The target is a RelE/ParE family toxin from a type II toxin-antitoxin system of Candidatus Aeolococcaceae. Its binding site consisted largely of loops, together with a short strand and neighboring helical surface, and the binder was an antibody Fv.

Target sequence: MRLLWSERALVDLGRAAEWSISQAEAVVNAMTWMAETGFSLGRHVAGAEDLYWPAPPLGVFYRVESETMHVLRVIDVRRRREPW

Starting Fv: VH: EVQLQESGPGLVKPSQSLSLTCTVTGYSITGEGEWNWLRQLPGNKLEWMGYILSDGKAYYNPSLKRRISITRDTSKNQFFLQLNSVTTEDTATYYCARFNVIYPEEGAYWGQGTSVTVSS VL: DIQMTQTTSSLSASLGDRVTISCRASQDIFNNLNWYQQKPDGTVKLLIYYASTLQSGVPSRFSGSGSGTDYSLTISNLDQDDIATYFCQQGVVEPLTFGGGTKLEIK

This is the structural model for those sequences.
């Protein structure tokens, strides 16, 4: 399965890397592993057909379409109202 | 402080449908979180049955195939379980629960559980 | 599906003891593991989420550890209130799955 990062997700990942490169790398590694092994590794969340992967203190929103995993957002779950 | 309470018949005959209600107080079911049905089968076997999300979409354990339906009534702040074509293997204690996968520090709240027996 | 295994179904210990309950996942769950306490009356309470984070209001004598596929719950200074069945659970992948439980009895 292909792994694609949206422009917003790349910005989110860059912001995470500013305070922890290791946490940003953990997200990349997890999403890469999920794309390679494929299936059922997340759970649905409200808002379209989005899937969610917890990687505290980060969380990853993504979706799967046409053999492609699209990463939509990487949020900091410590910041419920995001002042980025 | 969210509270959940299961209600419904304690005895159901084989081949009929099981219908349960979860009444939620202290929090809106349209609020953030996942609204779950679970059951505890004999031998302490906890099984996740499915959830309905804040937008009203429901997702189910594939093991229940198309026997299960989870719906809600936001005006009563209730969500419902329907399990069709029951057998004695569906005898269990049924729980409703609120989880929050995005903000797990909000906790996990379970109802008290309701016992359902499937028997002739 | 991710299978969760607790090989010890029952455990007996004395007040003040330290006990460890083990849980194994059939694949890496990246620390996405919860521990629940089910009291004899059926009441269920979240103890630990994300493998080692203590839920608010839970005594500090509870702790969680592990990574990958192997996780543990440790209860120190066992108290009468700790009589319960303990379940591990992964809540990150559908279907959500639970271990078979470990019943703790205190002599």
């Amino acid at each position: 399965m292909r792994l694609l990062w949206s422009e917003r997700a790349l910005v989110d990942l860059g912001r995470a890397a500013e305070w922890s490169i290791s946490q940003a790398e953990a997200v990349v590694n997890a999403m890469t592993w999920m794309a390679e092994t494929g299936f059922s590794l997340g759970r649905h969340v409200a808002g379209a057909e989005d899937l969610y992967w917890p990687a505290p203190p980060l969380g990853v929103f993504y979706r799967v379409e046409s053999e492609t995993m699209h990463v939509l957002r990487v949020i900091d779950v410590r910041r419920r109202r995001e002042p980025w | 402080e969210v509270q959940l309470q299961e209600s419904g018949p304690g005895l159901v005959k084989p081949s009929q449908s099981l219908s349960l209600t979860c009444t939620v107080t202290g929090y809106s079911i349209t609020g953030e979180g996942e609204w779950n049905w679970l059951r505890q089968l004999p031998g302490n076997k906890l099984e996740w049955m499915g959830y309905i999300l804040s937008d009203g979409k429901a997702y189910y354990n594939p093991s229940l195939k198309r026997r299960i339906s989870i719906t809600r009534d936001t005006s009563k702040n209730q969500f419902f379980l329907q399990l069709n074509s029951v057998t004695t293997e569906d005898t269990a204690t049924y729980y409703c629960a609120r989880f929050n996968v995005i903000y797990p520090e909000e906790g996990a709240y379970w109802g008290q559980g309701t016992s359902v027996t499937v028997s002739s | 599906d991710i299978q969760m295994t607790q090989t010890t179904s029952s455990l007996s210990a004395s007040l003040g003891d330290r006990v460890t309950i083990s849980c194994r996942a059939s694949q890496d769950i990246f620390n996405n593991l919860n521990w629940y306490q089910q009291k004899p009356d059926g009441t269920v309470k979240l103890l630990i989420y994300y493998a080692s984070t203590l839920q608010s209001g839970v005594p500090s004598r509870f702790s969680g550890s592990g990574s990958g596929t192997d996780y543990s719950l440790t209860i120190s200074n066992l108290d009468q209130d700790d009589i319960a069945t303990y379940f591990c659970q992964q809540g990150v992948v559908e279907p959500l799955t639970f271990g078979g439980g470990t019943k703790l009895e205190i002599k």

Numbering runs sequentially along each chain and follows no antibody scheme. Every structure and outcome described here was computed, and none was measured. Each variant was compared with the parent, meaning the best design up to that point.

The first variant, heavy-chain Y103H + light-chain Q27V, was predicted to bind better and became the parent. In CDR-H3, tyrosine had rested against target Val77 and Arg80, while histidine kept only Val77, and heavy-chain Glu106 lost its salt bridge to target Arg80. In CDR-L1, glutamine had only grazed target Trp33, whereas valine settled against target Phe39. That nonpolar contact may have helped, but neither substitution was tested alone.

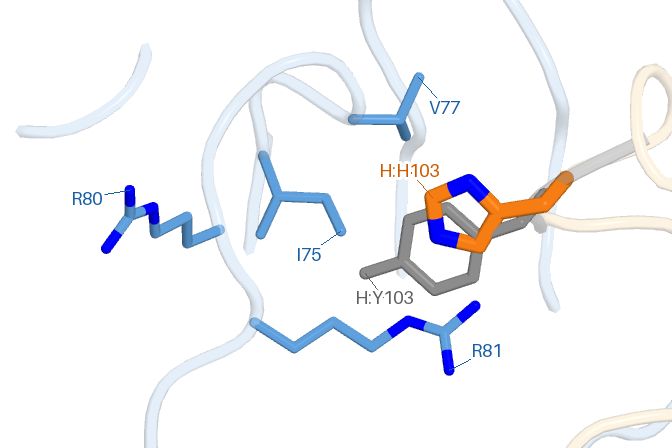
Heavy-chain Y103H near target Val77, Arg80 and Arg81, with the old side chain in gray, the new one in orange and target residues in blue. Throughout, dashed lines are the polar contacts of just the one model drawn; the text follows the consensus of the predictions, so the two can differ.

Light-chain E94D + L96Y left the prediction about level, so the parent stayed. In CDR-L3, glutamate had lain along target Arg43 and His44 and hydrogen-bonded to the latter, but the shorter aspartate hardly reached that loop. Tyrosine preserved leucine's contact with target Arg43 and added a hydrogen bond to it, so a gain may have offset a loss.

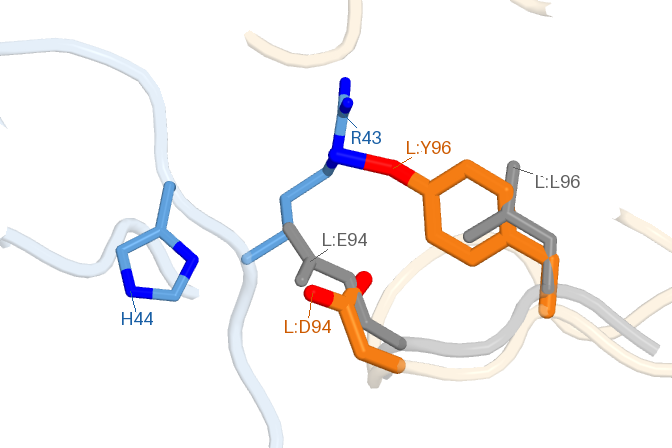
Light-chain E94D + L96Y beside target Arg43 and His44.

Heavy-chain Y51S was disfavored by the calculation. The CDR-H2 tyrosine had leaned on target Arg43 and hydrogen-bonded to the backbone of target His44, while serine made no lasting contact. Serine also carries a hydroxyl, but it was probably too short to span the gap that the ring had filled.

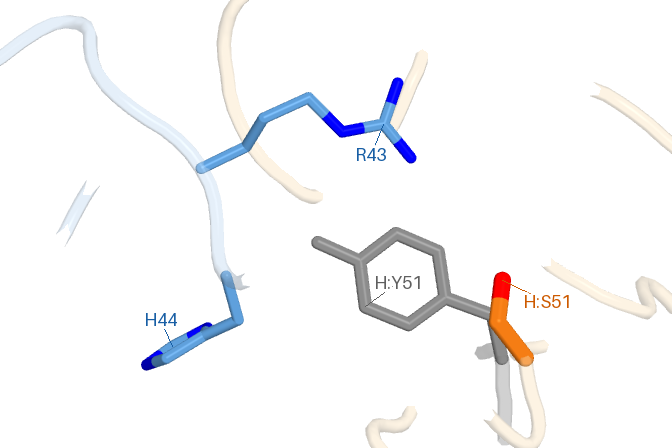
Heavy-chain Y51S with target Arg43 and His44.

For heavy-chain Y59N + light-chain Y50E, the predicted effect was negative. The new CDR-H2 asparagine still met target His44, and the new CDR-L2 glutamate still met target Pro56, although heavy-chain His103 lost touch with target Val77. Replacing aromatic rings with smaller polar groups may have thinned the packing, but the cost could not be assigned to either substitution.

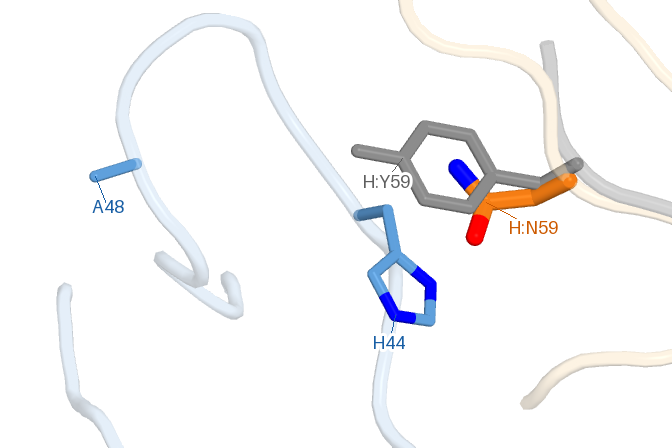
Heavy-chain Y59N near target His44 and Ala48.

Light-chain Y50F made no appreciable difference to predicted binding and was not kept. Phenylalanine lay against target Pro56 as tyrosine had, which suggested that the hydroxyl contributed little at this nonpolar contact.

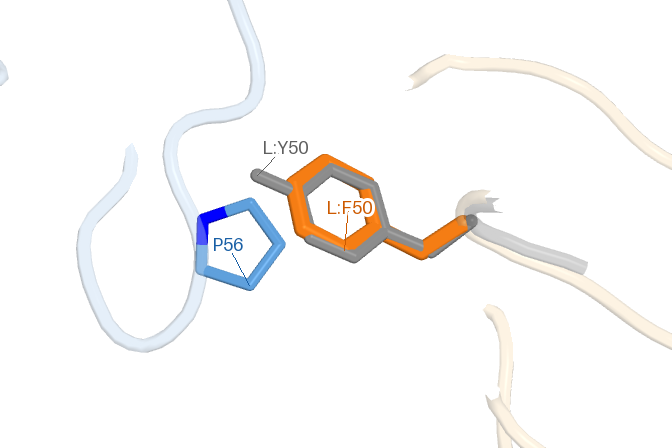
Light-chain Y50F next to target Pro56.

Light-chain V93T was favored by the calculation and was carried forward. Valine in CDR-L3 had contacted target Leu41, and threonine held that contact while adding a hydrogen bond to the same residue's backbone. Threonine has nearly the shape of valine, so it probably satisfied an exposed backbone group without giving up the fit. Elsewhere, light-chain Asn32 gained a hydrogen bond to the backbone of target Pro54, while heavy-chain Tyr51 lost its bond to target His44.

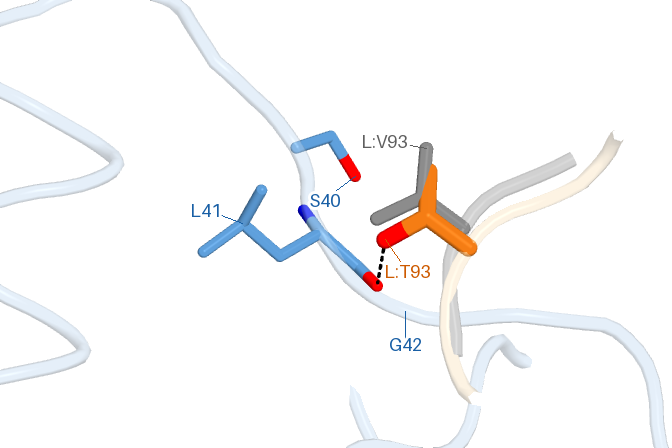
Light-chain V93T alongside target Ser40, Leu41 and Gly42.

Light-chain D28P was expected to help, and this variant became the parent. Both residues sat against target Trp33, but proline offers an uncharged ring to the indole and may also have steadied CDR-L1. Across the interface, heavy-chain Glu32 gained a salt bridge to target Arg81 and a hydrogen bond to the backbone of target Glu82, while heavy-chain Tyr51 and light-chain Gly91 lost bonds to target Arg43. The benefit therefore need not have been purely local.

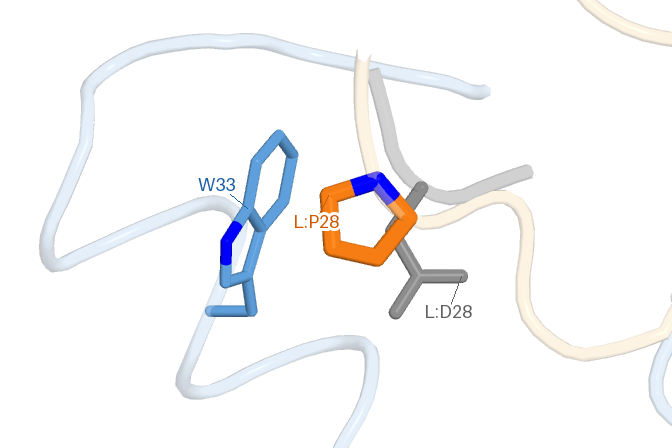
Light-chain D28P beside target Trp33.

Light-chain F30I was predicted to bind far worse. The CDR-L1 phenylalanine had nestled among target Ala30, Trp33, Leu41 and Trp53, a hydrophobic patch where helix, loop and strand come together. Isoleucine reached only Leu41 and Trp53 of that patch and left the helical side. Hydrophobicity alone was apparently insufficient without the broad, flat ring.

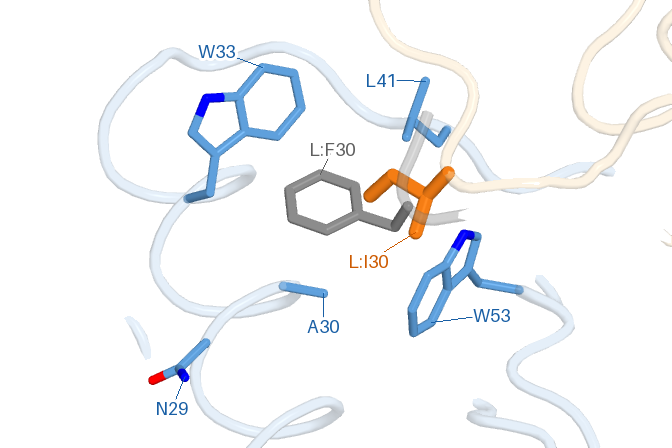
Light-chain F30I among target Ala30, Trp33, Leu41 and Trp53.

The calculation strongly disfavored light-chain F30M + E94D. Methionine retained target Ala30, Trp33 and Trp53 but missed Leu41. Aspartate formed a salt bridge with target Arg43 while giving up glutamate's hydrogen bonds to target His44. The earlier isoleucine result made loss of the phenyl ring a plausible cause, though E94D, here without L96Y, could have contributed.

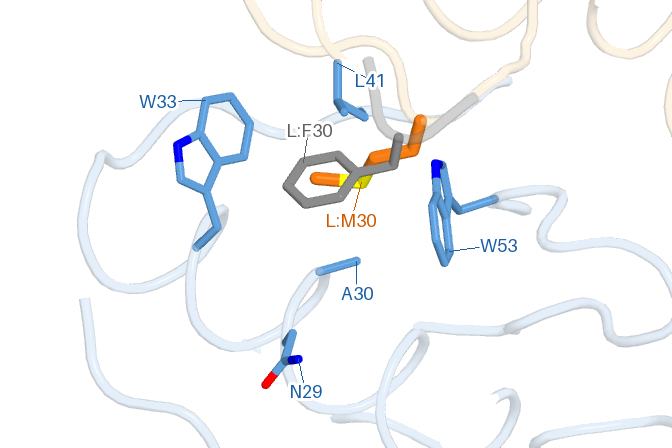
Light-chain F30M with target Ala30, Trp33, Leu41 and Trp53.

Heavy-chain I102V had an essentially neutral predicted effect, and the parent was retained. One carbon shorter, valine in CDR-H3 still touched target Tyr52, Val77 and Trp84, though no longer Glu82. The nonpolar contacts that survived seemed to be the more useful part of this position's role.

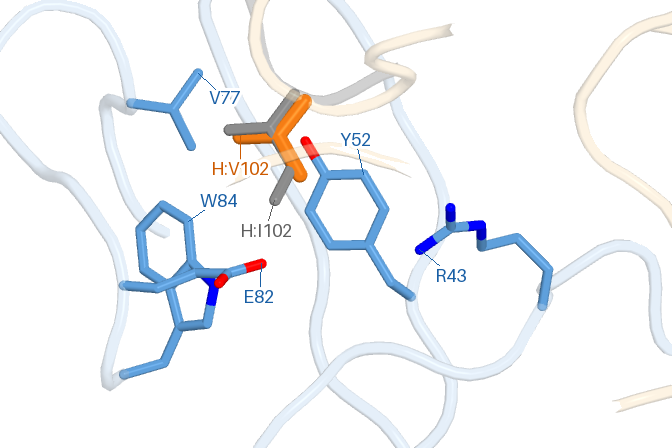
Heavy-chain I102V amid target Tyr52, Val77, Glu82 and Trp84.

With light-chain Y50M, predicted binding was about unchanged, and the substitution was not adopted. Methionine covered target Pro56 in place of the tyrosine ring. Taken with the phenylalanine result, this implied that a sizeable nonpolar surface was enough here, aromatic or otherwise.

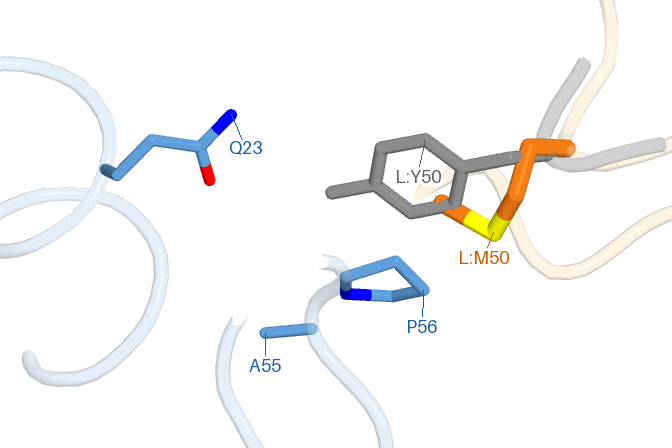
Light-chain Y50M near target Gln23, Ala55 and Pro56.

Heavy-chain H103Q was neither favored nor disfavored, so histidine remained. In this parent, histidine hydrogen-bonded to the backbones of target Val77 and Arg80 and lay against target Val77 and Arg81. Glutamine made only a hydrogen bond to target Arg80, while heavy-chain Glu32 switched its salt bridge from target Arg81 to Arg80. This arginine-rich loop appeared to accept more than one polar arrangement.

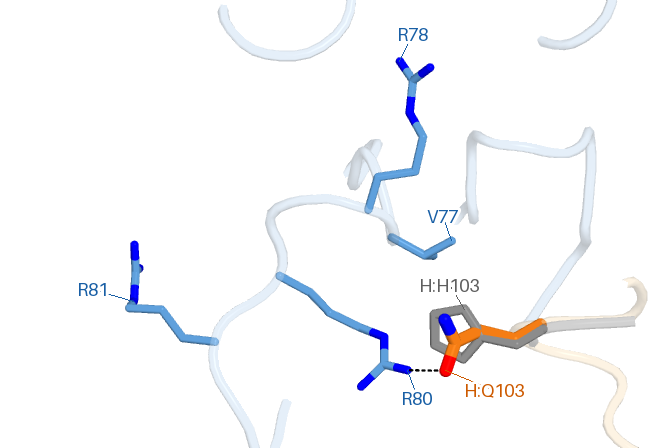
Heavy-chain H103Q by target Val77, Arg78, Arg80 and Arg81.

Light-chain N32W was predicted to bind about as well as the parent and did not replace it. The CDR-L1 asparagine had touched target Trp53 and hydrogen-bonded to the backbone of target Pro54. Tryptophan, also a hydrogen-bond donor, preserved both interactions and spread over target Pro54 and Pro56. There was evidently room for the bulk, but the added contact brought no clear computed gain.

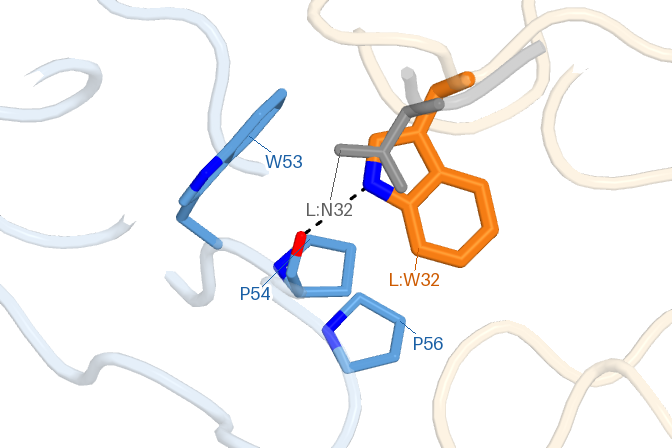
Light-chain N32W alongside target Trp53, Pro54 and Pro56.

Heavy-chain D55W + Y59T was expected to hurt. Aspartate in CDR-H2 had contacted target Ala46 and hydrogen-bonded to the backbone of target Gly47, whereas tryptophan lay over target Val45 and Ala46 without that bond. Threonine scarcely reached target His44, where tyrosine had rested, and heavy-chain Leu53 lost contact with target His44 and Ala46. Together the substitutions seemed to loosen the fit of CDR-H2, with their separate shares unknown.

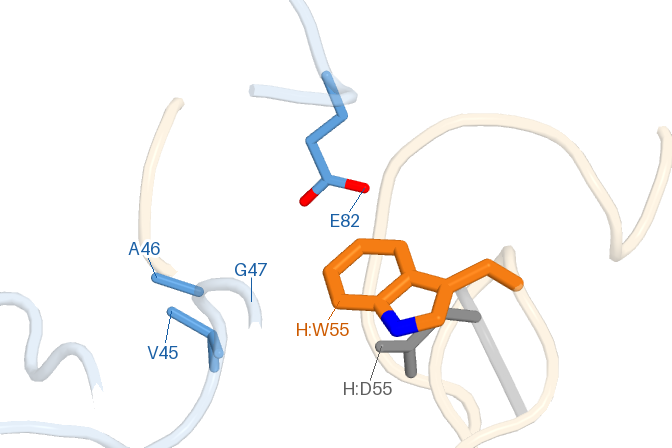
Heavy-chain D55W near target Val45, Ala46 and Gly47.

The predicted effect of light-chain N32V was negative. Valine touched target Pro54 but lost asparagine's hydrogen bond to its backbone, along with the contact with target Trp53. Since tryptophan had kept both and been tolerated, a donor group and sufficient reach probably mattered more than small size.

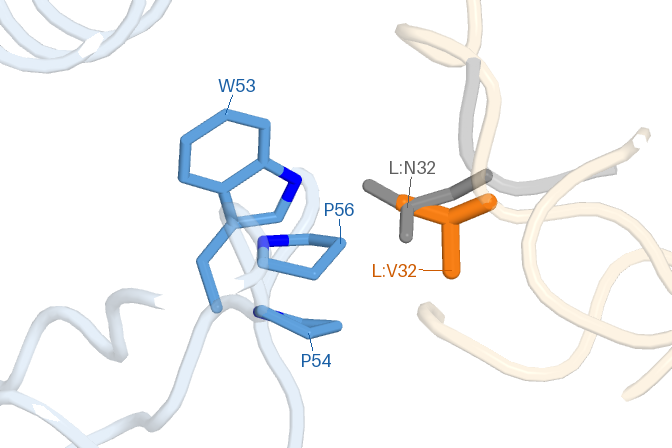
Light-chain N32V with target Trp53, Pro54 and Pro56.

Heavy-chain E34Y was expected to hurt binding badly. The CDR-H1 glutamate had formed a salt bridge with target Arg43. Tyrosine stayed against that arginine and added contact with target His44, including a hydrogen bond to its backbone, but could not supply the negative charge. Loss of the charge pair was the likeliest explanation, although heavy-chain Glu32 also lost contacts with target Arg81 and Glu82.

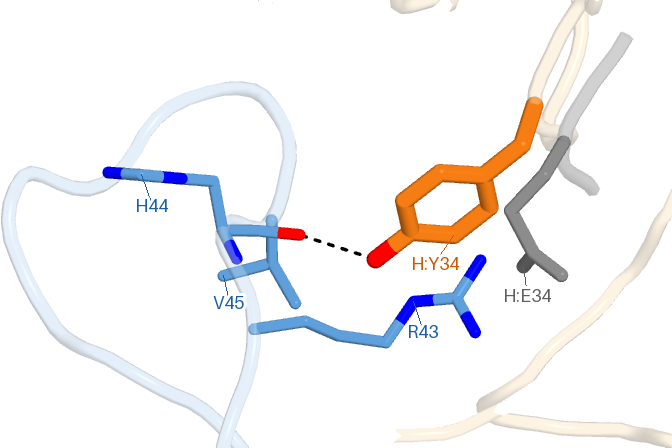
Heavy-chain E34Y beside target Arg43, His44 and Val45.

Heavy-chain H103P had a large negative predicted effect. Proline merely brushed target Val77, losing histidine's hydrogen bonds to the backbones of target Val77 and Arg80 and its contact with target Arg81. Unlike histidine or glutamine, proline cannot donate a hydrogen bond, and its constrained backbone may also have distorted CDR-H3.

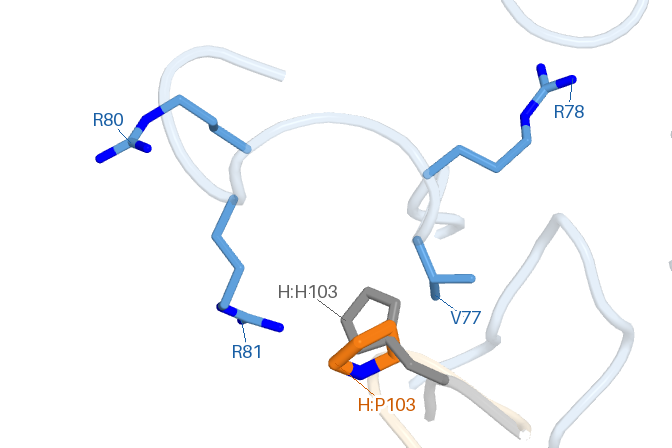
Heavy-chain H103P near target Val77, Arg78, Arg80 and Arg81.

Heavy-chain D55S + light-chain N32I was predicted to bind much worse. Serine hydrogen-bonded to the backbone of target Ala46, replacing aspartate's packing there and its bond to target Gly47. Isoleucine, like valine before it, touched target Pro54 without the hydrogen bond or the contact with target Trp53. That loss probably contributed, but the serine substitution was never tested alone and may have added to it.

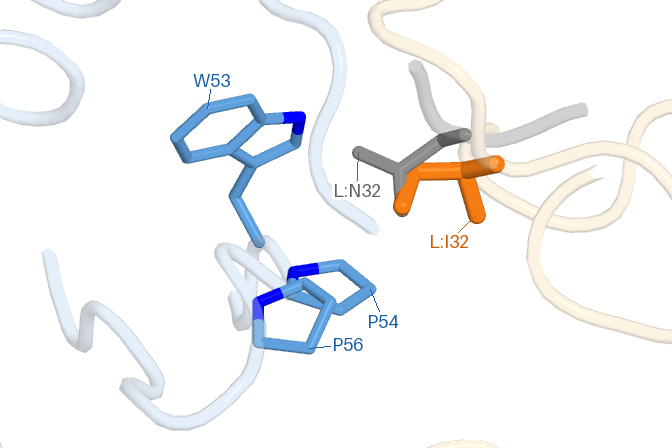
Light-chain N32I next to target Trp53, Pro54 and Pro56.

The best design overall carried heavy-chain Y103H and light-chain Q27V + D28P + V93T. It was predicted to bind far better than the starting Fv, and its interface was modelled with confidence.

Final Fv: VH: EVQLQESGPGLVKPSQSLSLTCTVTGYSITGEGEWNWLRQLPGNKLEWMGYILSDGKAYYNPSLKRRISITRDTSKNQFFLQLNSVTTEDTATYYCARFNVIHPEEGAYWGQGTSVTVSS VL: DIQMTQTTSSLSASLGDRVTISCRASVPIFNNLNWYQQKPDGTVKLLIYYASTLQSGVPSRFSGSGSGTDYSLTISNLDQDDIATYFCQQGVTEPLTFGGGTKLEIK

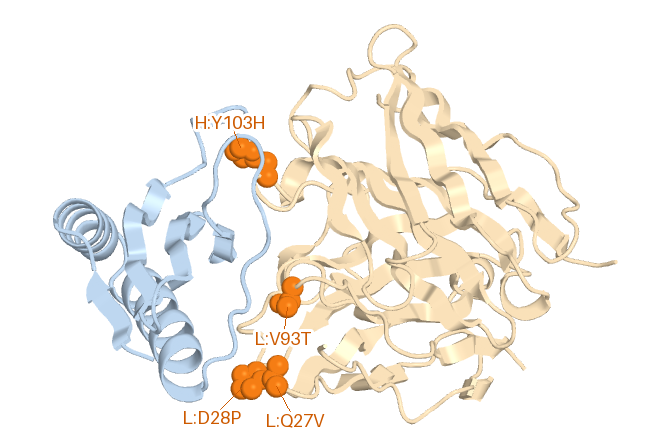
The whole final complex, with the target in pale blue, the binder in pale orange and the side chains that differ from the start as orange spheres.

The predictions favored a binder that met the target's Leu41 to Gly47 loop with complementary charge and hydrogen bonds. Heavy-chain Glu34 supplied the acidic partner for target Arg43, while light-chain Thr93, light-chain Glu94 and heavy-chain Asp55 bonded to the loop's backbone. On the adjacent hydrophobic patch, they favored the aromatic ring of light-chain Phe30, with compact nonpolar residues at light-chain positions 27 and 28 facing target Trp33 and Phe39. Hydrogen-bond donors suited light-chain position 32, opposite target Pro54, and heavy-chain position 103, opposite the arginine-rich loop. Light-chain position 50 and heavy-chain position 102 tolerated the nonpolar alternatives tried.

The calculations argued against replacing heavy-chain Glu34 with a neutral aromatic, giving light-chain position 30 an aliphatic side chain, placing a branched nonpolar residue at light-chain position 32, or putting proline at heavy-chain position 103. Shrinking heavy-chain Tyr51 was also disfavored, as were the paired substitutions that shrank heavy-chain Tyr59.